Target, a SLAP domain-containing protein from Alkalibacillus (possibly a single domain of it): MQRLMFEPKWDKTIADQDRKWIKAQFNQLIFADDSSIQFTILKHAYNHRNHLLVTVLIHNLSDQPVRLDSTIIDWANQATGTFTVPIDIQAKHSMPWTFIFTDYKTPIDEDDELVIRGWCKKS

Starting binder, a nanobody (VHH) of 125 residues: QVQLVETGGGLVQAGGSLRLSCAASGRTSSIDAMAWFRQAPGTEREFVALINWGGSTAYADSVKGRFVISRDNDKNMAYLQMNSLKSEDTAIYYCGADLRRKGSRTVVKGSFLYWGQGTQVTVSS

The two are predicted to dock like this:
């Protein structure tokens, strides 16, 4: 059974209204059989530096903990970035996270998928 | 637009089997997930089973091992084989469909856009 988790700093700082909203979004999801990492886009916004902030649920659908380290993530042809998430996402857990893209094409279509395209050079 | 029509409901004895069918018509090339939900009187509609375009499946815990969902993408059909039926399975069964944007998804939002009219399944003890 897939479960929701929060990264510790997120857990301490998130407003109750946002926590409830994220839980409601997660509870609407149906998880088909898979052993991969998947993303659900929750919302996007822009900061004062005009960077694109994309809040997602990162789903670890596998039976093993996963760490996203130097991971290349594409949002279709709209944006791409390389990201490191600082903790393991536990087996069969989903975790909210915000990816920040500095380069992107407008208008943003949230119906497009985020996909792991690969990893930057590492051992 | 997508239209969905369920067939195959009926009266069956406990321990028996039924096979439900869901036929999709209209703009069927945009469909990714097809799913079955059910609703008994006085309850909320509950998820039963889902299959996406790629063939990945999900089942509610209450039906795992007894129900099997399948689909025929060429005919735009989804099927629910219901085995070892119990009185608790009595409900109206609804077929739902969700649209595909950029491929097939294994994590699907359960608020589907399209629903059929439903087919009654009644399991007698």
């Amino acid at each position: 059974m897939q479960r929701l988790m929060f990264e510790p700093k997120w857990d301490k700082t998130i407003a109750d209204q946002d926590r409830k909203w994220i839980k409601a979004q997660f509870n609407q999801l149906i998880f088909a059989d898979d052993s991969s990492i998947q993303f659900t886009i929750l919302k996007h916004a822009y900061n004062h530096r005009n960077h694109l902030l994309v809040t997602v649920l990162i789903h670890n659908l596998s039976d093993q903990p996963v760490r996203l380290d130097s991971t290349i993530i594409d949002w279709a042809n709209q944006a791409t970035g390389t990201f490191t998430v600082p903790i393991d996402i536990q087996a069969k857990h989903s975790m909210p996270w915000t990816f920040i893209f500095t380069d992107y094409k407008t208008p943003i279509d949230e119906d497009d998928e985020l996909v792991i395209r690969g990893w930057c050079k590492k051992s | 637009q997508v239209q969905l029509v369920e067939t195959g409901g009926g009266l069956v004895q406990a321990g028996g089997s039924l096979r439900l069918s869901c036929a999709a018509s209209g703009r069927t090339s945009s469909i990714d997930a097809m799913a079955w939900f059910r609703q008994a009187p006085g309850t909320e509609r509950e998820f039963v089973a889902l299959i996406n375009w790629g063939g990945s499946t999900a089942y509610a815990d209450s039906v795992k091992g007894r129900f099997v969902i399948s689909r025929d993408n060429d005919k735009n059909m989804a099927y629910l084989q219901m085995n070892s039926l119990k009185s608790e399975d009595t409900a109206i069964y609804y077929c739902g469909a969700d649209l595909r944007r950029k491929g097939s998804r294994t994590v699907v939002k359960g608020s589907f856009l399209y629903w059929g009219q439903g087919t009654q399944v009644t399991v007698s003890s």

The site combines a stretch of the target running from N27 at the end of a helix through the loop L29 to S35, the strand residues Q38, F39, T40 and H59, and an acidic loop from D109 to E113. Residues are numbered sequentially along each chain, with no antibody numbering scheme. All structures and outcomes here are computed, so every statement about binding is a prediction and none is a measurement.

In the starting model, the binder's framework residue F47 and CDR2 residue L50 rest against the target's I30, while T57 and A58 in CDR2 meet the target's D33 and A32. CDR3 supplies the rest. Its R101, K102 and R105 form salt bridges with the acidic loop, its V107 lies against the target's L29, F31, Q38, H59 and L61, and its T106, V108 and G110 make backbone hydrogen bonds with the target's A32, I30 and Q28. Each mutant is built on, and compared with, the best design so far, called the reference.

T106P/G110T, in CDR3, ranks higher than the starting design. The binder's T106 had hydrogen bonded to the target's A32 and D34. The pose now shifts, and proline settles against the target's L29, F31, Q38 and H59, much of the surface that V107 had covered. T110 only grazes the target's Q28, but the backbone bonds are handed along the loop: the binder's V107 now pairs with the target's I30, and K109 with Q28. The binder's K102 loses its salt bridge to the target's D112. A rigid, nonpolar ring plausibly suits this partly hydrophobic patch, although the credit cannot be divided between the two replacements. Both are carried forward in the new reference.

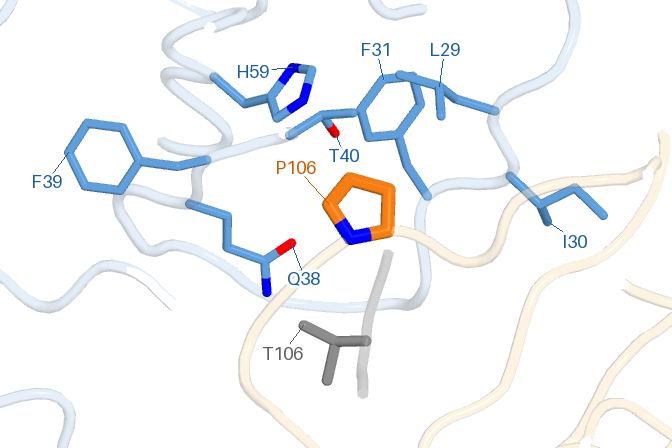
T106P, with the old binder laid onto the new pose, the old side chain in gray, the new one in orange, and target residues including L29, F31, Q38 and H59 in blue. Throughout, dashed lines are the polar contacts of just the one model drawn; the discussion ignores those that don't recur across predictions.

A58I, in CDR2, has a strongly negative predicted effect. The binder's alanine sits at the edge of the target's I30, F31 and A32, making only light contact. With isoleucine the complex cannot be modelled reliably, so there are no new contacts to read. A branched side chain may simply need more room than this spot offers.

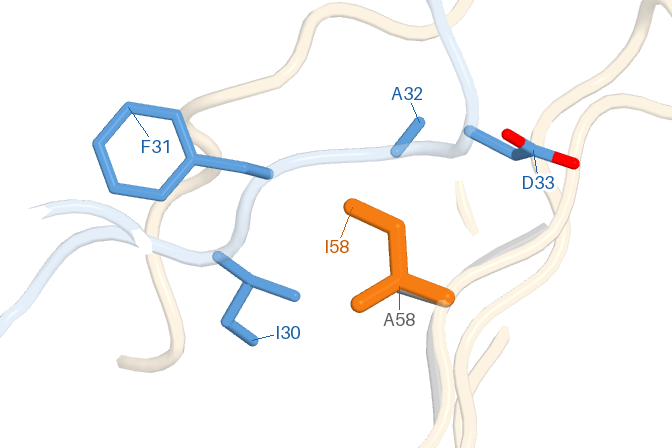
A58I laid onto the earlier design's pose, beside the target's I30, F31, A32 and D33.

A58F also ranks far lower than the reference. In place of alanine's light touch on the same target loop there is a large aromatic ring, and again no dependable pose emerges. Two differently shaped hydrophobic residues give the same result, which suggests that size is the difficulty. Light contact need not mean there is space to fill.

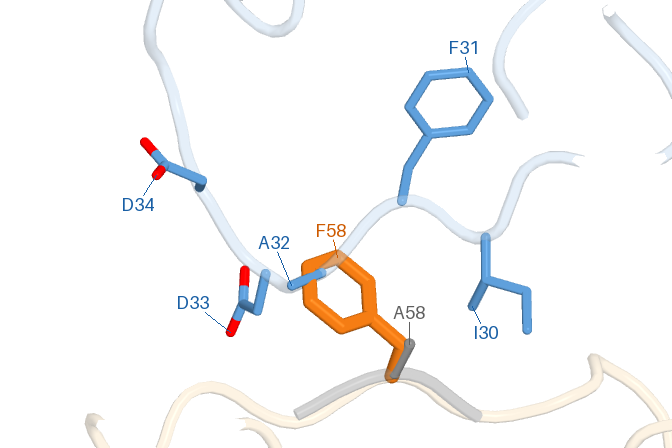
A58F laid onto the earlier design's pose, with the target's I30 through D34.

For P106G the predicted effect is large and negative. Glycine has nothing to lay against the target's L29, F31, Q38 and H59, and instead makes backbone hydrogen bonds with A32 and Q38. The pose shifts, and despite some new contacts elsewhere, the backbone pairings of the binder's V107 with the target's I30 and of K109 with Q28 are lost. This single replacement shows that the proline matters in this design, probably both by covering the patch and by holding the loop in register.

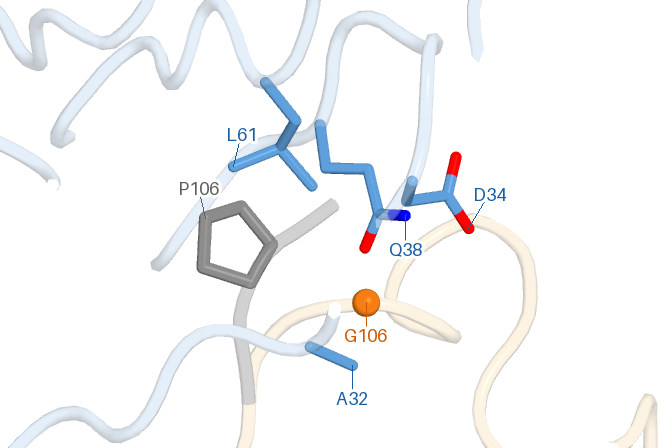
P106G, with the old binder laid onto the new pose, near the target's A32, D34, Q38 and L61.

L50Y/V107L, spanning CDR2 and CDR3, ranks far lower. Both original residues engage the target's I30, L50 through its side chain and V107 through its backbone. The mutant gives no trustworthy pose. Extra bulk may crowd the space around I30, but either replacement could be responsible.

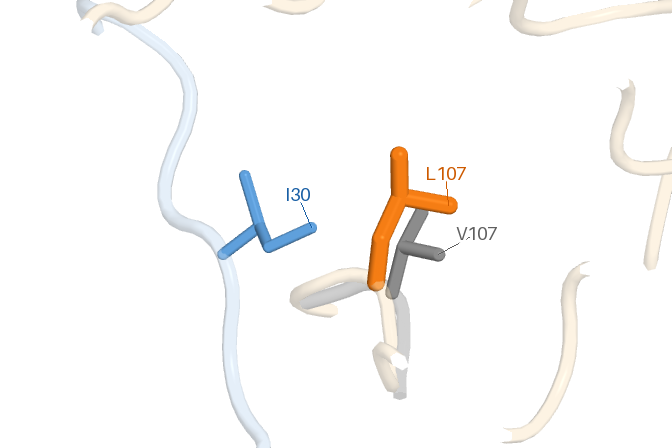
V107L, shown with the target's I30.

The predicted effect of R101S/R105T, in CDR3, is negative. The binder's R101 had formed salt bridges with the target's D109 and D112, and R105 with D111, and each also had a hydrogen bond involving D111. Serine keeps no lasting contact, and threonine only brushes the target's Q38 and F39. Short, neutral side chains can neither reach the acidic loop nor complement its charge, a likely reason for the decline, though the share of each arginine is unknown.

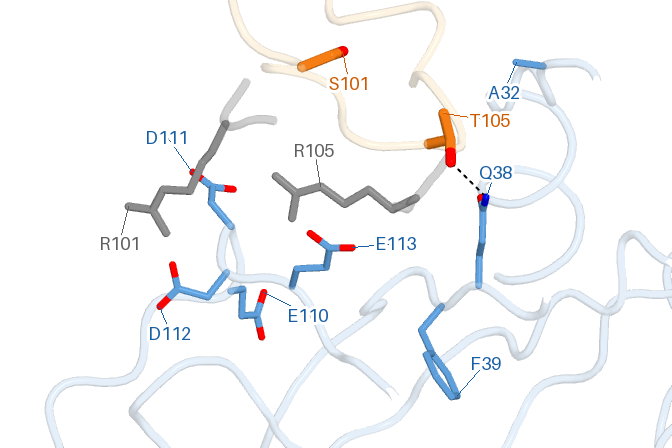
R101S/R105T, with the target's Q38, F39 and E110 through E113.

With L50G alone, the design ranks far below the reference. Leucine had pressed against the target's I30, whereas glycine makes no persistent contact. The simplest reading is that this exposed isoleucine needs a nonpolar partner, although glycine may also loosen the binder's own structure.

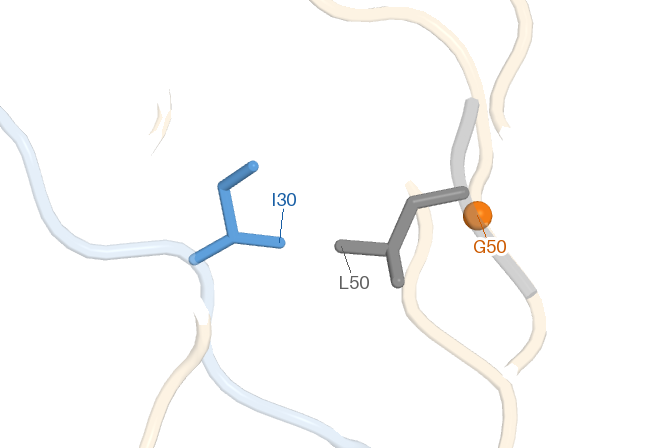
L50G, shown with the target's I30.

G103S/T110R, in CDR3, ranks lower. The binder's G103 had barely reached the target's E113, and S103 now makes a backbone hydrogen bond to it. At the other end of the loop, arginine skims the target's Q25 and Q28, much as threonine skimmed Q28. Neither position loses a contact, so the contacts do not explain the decline.

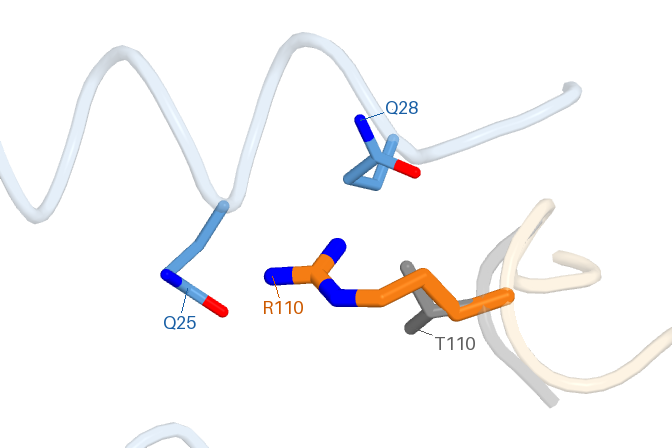
T110R, near the target's Q25 and Q28.

V107Y has a positive predicted effect. Tyrosine keeps the backbone hydrogen bond that valine made with the target's I30, and its ring gains no clear target contact. The gains appear elsewhere: the binder's K102 recovers its salt bridge with the target's D112, and K109 adds a hydrogen bond to the backbone of the target's N27. The ring may help CDR3 hold a favorable shape, but that is an inference. The reference becomes T106P/V107Y/G110T.

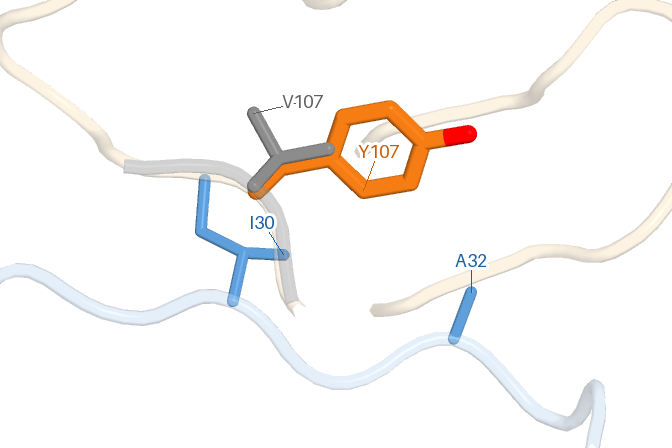
V107Y, beside the target's I30 and A32.

K109N ranks far lower than this new reference. The lysine had hydrogen bonded to the backbone of the target's N27, paired backbone to backbone with Q28, and lain along Q28 and I30. Asparagine retains only glancing contact with Q28 and I30, and the binder's R105 loses its bond to the backbone of the target's D112. The shorter side chain seems unable to hold this end of the loop against the end of the helix.

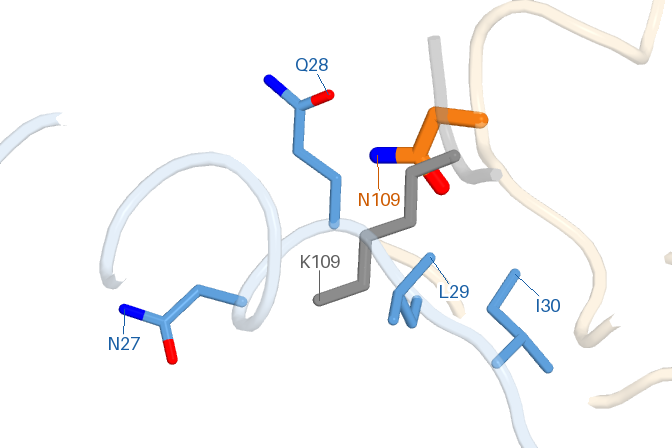
K109N, with the target's N27, Q28, L29 and I30.

P106V/Y107V has a large negative predicted effect. Locally, little changes: V106 covers the target's L29, F31, Q38 and H59 as proline did, and V107 keeps the backbone bond with I30. Yet the pose shifts. The binder's R100 and R101 form salt bridges with the target's D111 and E113, while K102 and R105 lose bonds to the same acidic loop. Giving up the tyrosine undoes an earlier gain, and losing proline's rigidity may add to the cost. Touching the same residues does not guarantee the same outcome.

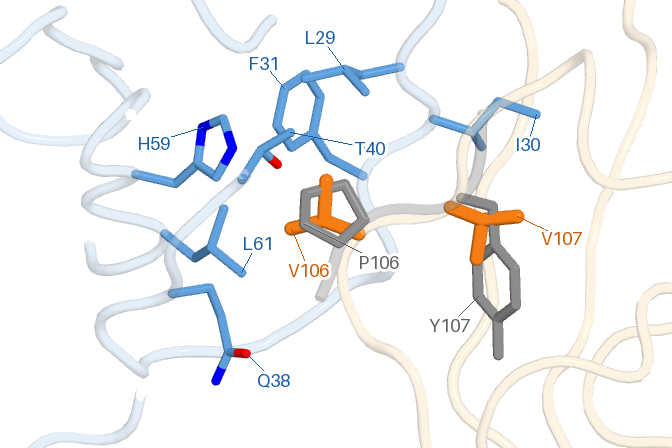
P106V/Y107V, with target residues including L29, I30, F31, Q38 and H59.

Y107T, too, falls far lower in the ranking. The backbone bond to the target's I30 disappears, and in a shifted pose threonine only grazes the target's Q38. The binder's P106 loses the target's L29, and K109 and R105 lose their bonds to the target's N27 and D112. Valine, nearly identical in shape, had kept the I30 bond, so a small polar side chain may be particularly poor at keeping the loop in place.

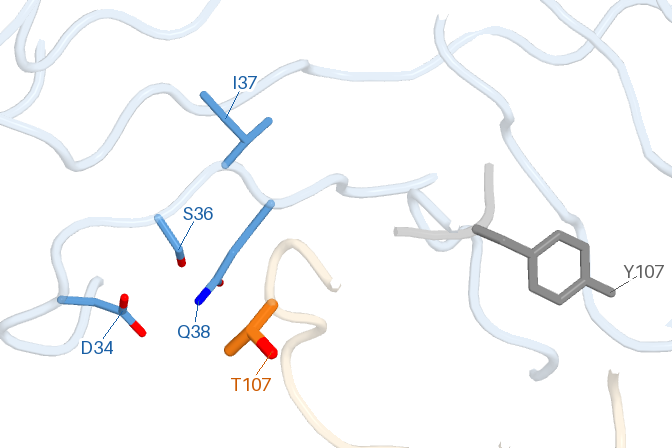
Y107T, with the old binder laid onto the new pose, near the target's D34, S36, I37 and Q38.

G103D ranks about level with the reference, which is retained. Where glycine lightly met the target's E113, aspartate puts a negative charge close to another, and the binder's K102 loses its salt bridge with the target's D112. Both changes look unfavorable, so the neutral result suggests that this edge of the interface is forgiving.

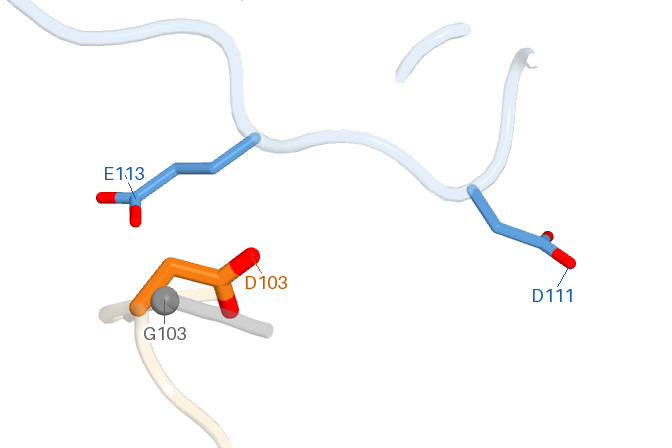
G103D, near the target's D111 and E113.

For Y107K/F112S, both in CDR3, the predicted effect is strongly negative. The pose shifts, and lysine abandons the backbone bond with the target's I30. It lies instead against F31, F39, T40 and H59, hydrogen bonds to the backbone of F39 and forms a salt bridge with E113. The binder's F112 had lightly touched the target's I30, and serine makes no stable contact. The binder's P106 moves off the target's L29 toward A32 and D34, and R105 loses its backbone partners in the acidic loop. Neither replacement is isolated, but the lysine's new contacts do not rescue the mutant.

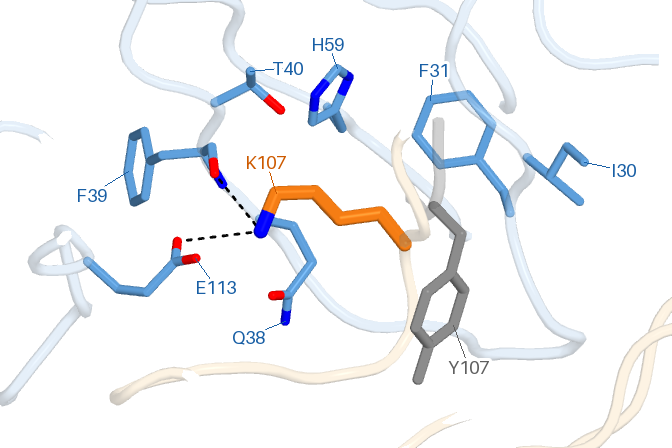
Y107K, with the old binder laid onto the new pose, among target residues including F31, F39, T40, H59 and E113.

S104P has a neutral predicted effect and is not kept. Serine had loosely bordered the target's S35, Q38 and E113. Proline sits more firmly against Q38, while the binder's R105 loses its bond to the backbone of the target's D112. The small gain and small loss may cancel.

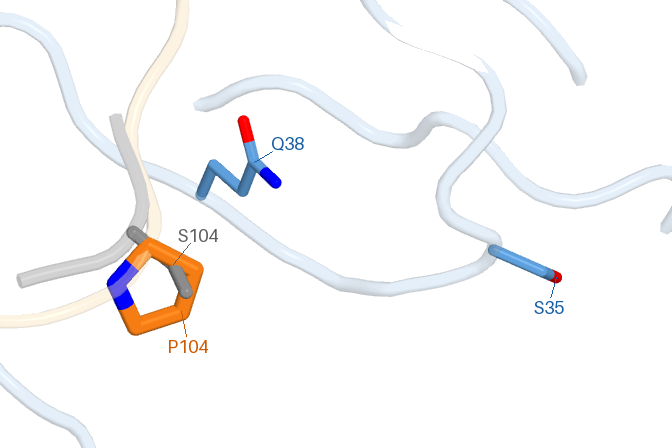
S104P, beside the target's S35 and Q38.

G103V leaves the ranking essentially unchanged. Unlike glycine, valine rests against the target's E113 and V115 and makes a backbone hydrogen bond to E113, but the binder's K102 and R105 both lose bonds to the target's D112. As with aspartate, position 103 accepts a side chain without profiting from it, and the reference stands.

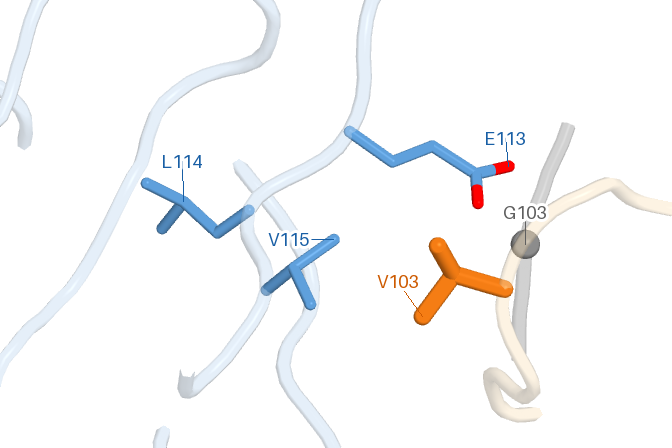
G103V, with the target's E113, L114 and V115.

K102D/K109Q ranks about the same as the reference and is not adopted. The charge reversal at 102 removes salt bridges with the target's D109 and D112, leaving faint contact with E113. Glutamine at 109 loses the bonds to the target's N27 and Q28 and only skims Q28 and I30, and the binder's L50 also slips off I30. In exchange, the binder's S104 pairs with the backbone of the target's F39, R105 lies against E113, and V108 meets Q28. These contacts may compensate, and glutamine's greater length may suit 109 better than asparagine does, but the paired replacements leave that open.

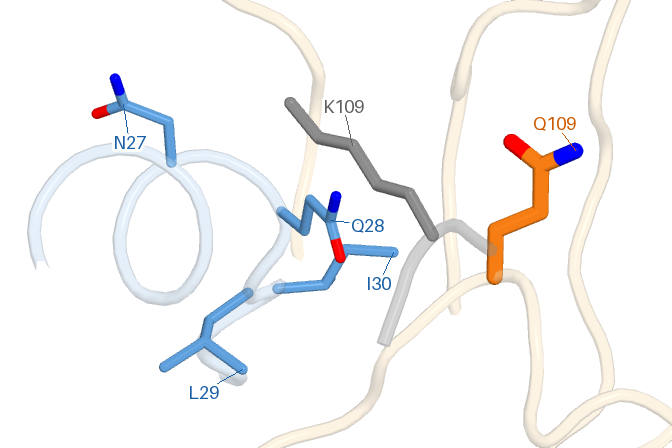
K109Q, with the target's N27, Q28, L29 and I30.

The best design overall is T106P/V107Y/G110T. It ranks far higher than the start, and its interface is predicted with moderate confidence.

Its sequence: QVQLVETGGGLVQAGGSLRLSCAASGRTSSIDAMAWFRQAPGTEREFVALINWGGSTAYADSVKGRFVISRDNDKNMAYLQMNSLKSEDTAIYYCGADLRRKGSRPYVKTSFLYWGQGTQVTVSS

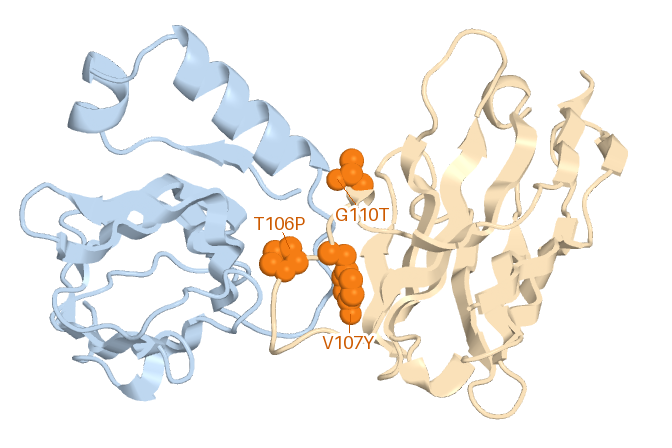
The final complex, with the target in pale blue, the binder in pale orange, and the side chains that differ from the start as orange spheres.

The predictions favor a binder that surrounds the target's I30 and runs its CDR3 backbone alongside the target's Q28 to I30. Nonpolar side chains at binder positions 47 and 50 meet I30, with leucine far preferred to glycine at 50. Proline at 106 covers the target's L29, F31, Q38 and H59. Tyrosine is the best residue tried at 107, apparently for its effect on the loop, and lysine at 109 reaches the target's N27 and Q28. Threonine at 110 is retained, though its own contribution is unproven.

Toward the target's acidic loop, the predictions favor long, basic side chains, with the arginines at binder positions 101 and 105 best not removed together. The K102 salt bridges appear dispensable, and positions 103 and 104 tolerate some change without benefit. The things to avoid are bulk at 58, glycine at 50 or 106, threonine at 107 and asparagine at 109. More generally, mutants that pull position 107 off the backbone of the target's I30 rank far lower, even when they gain contacts elsewhere.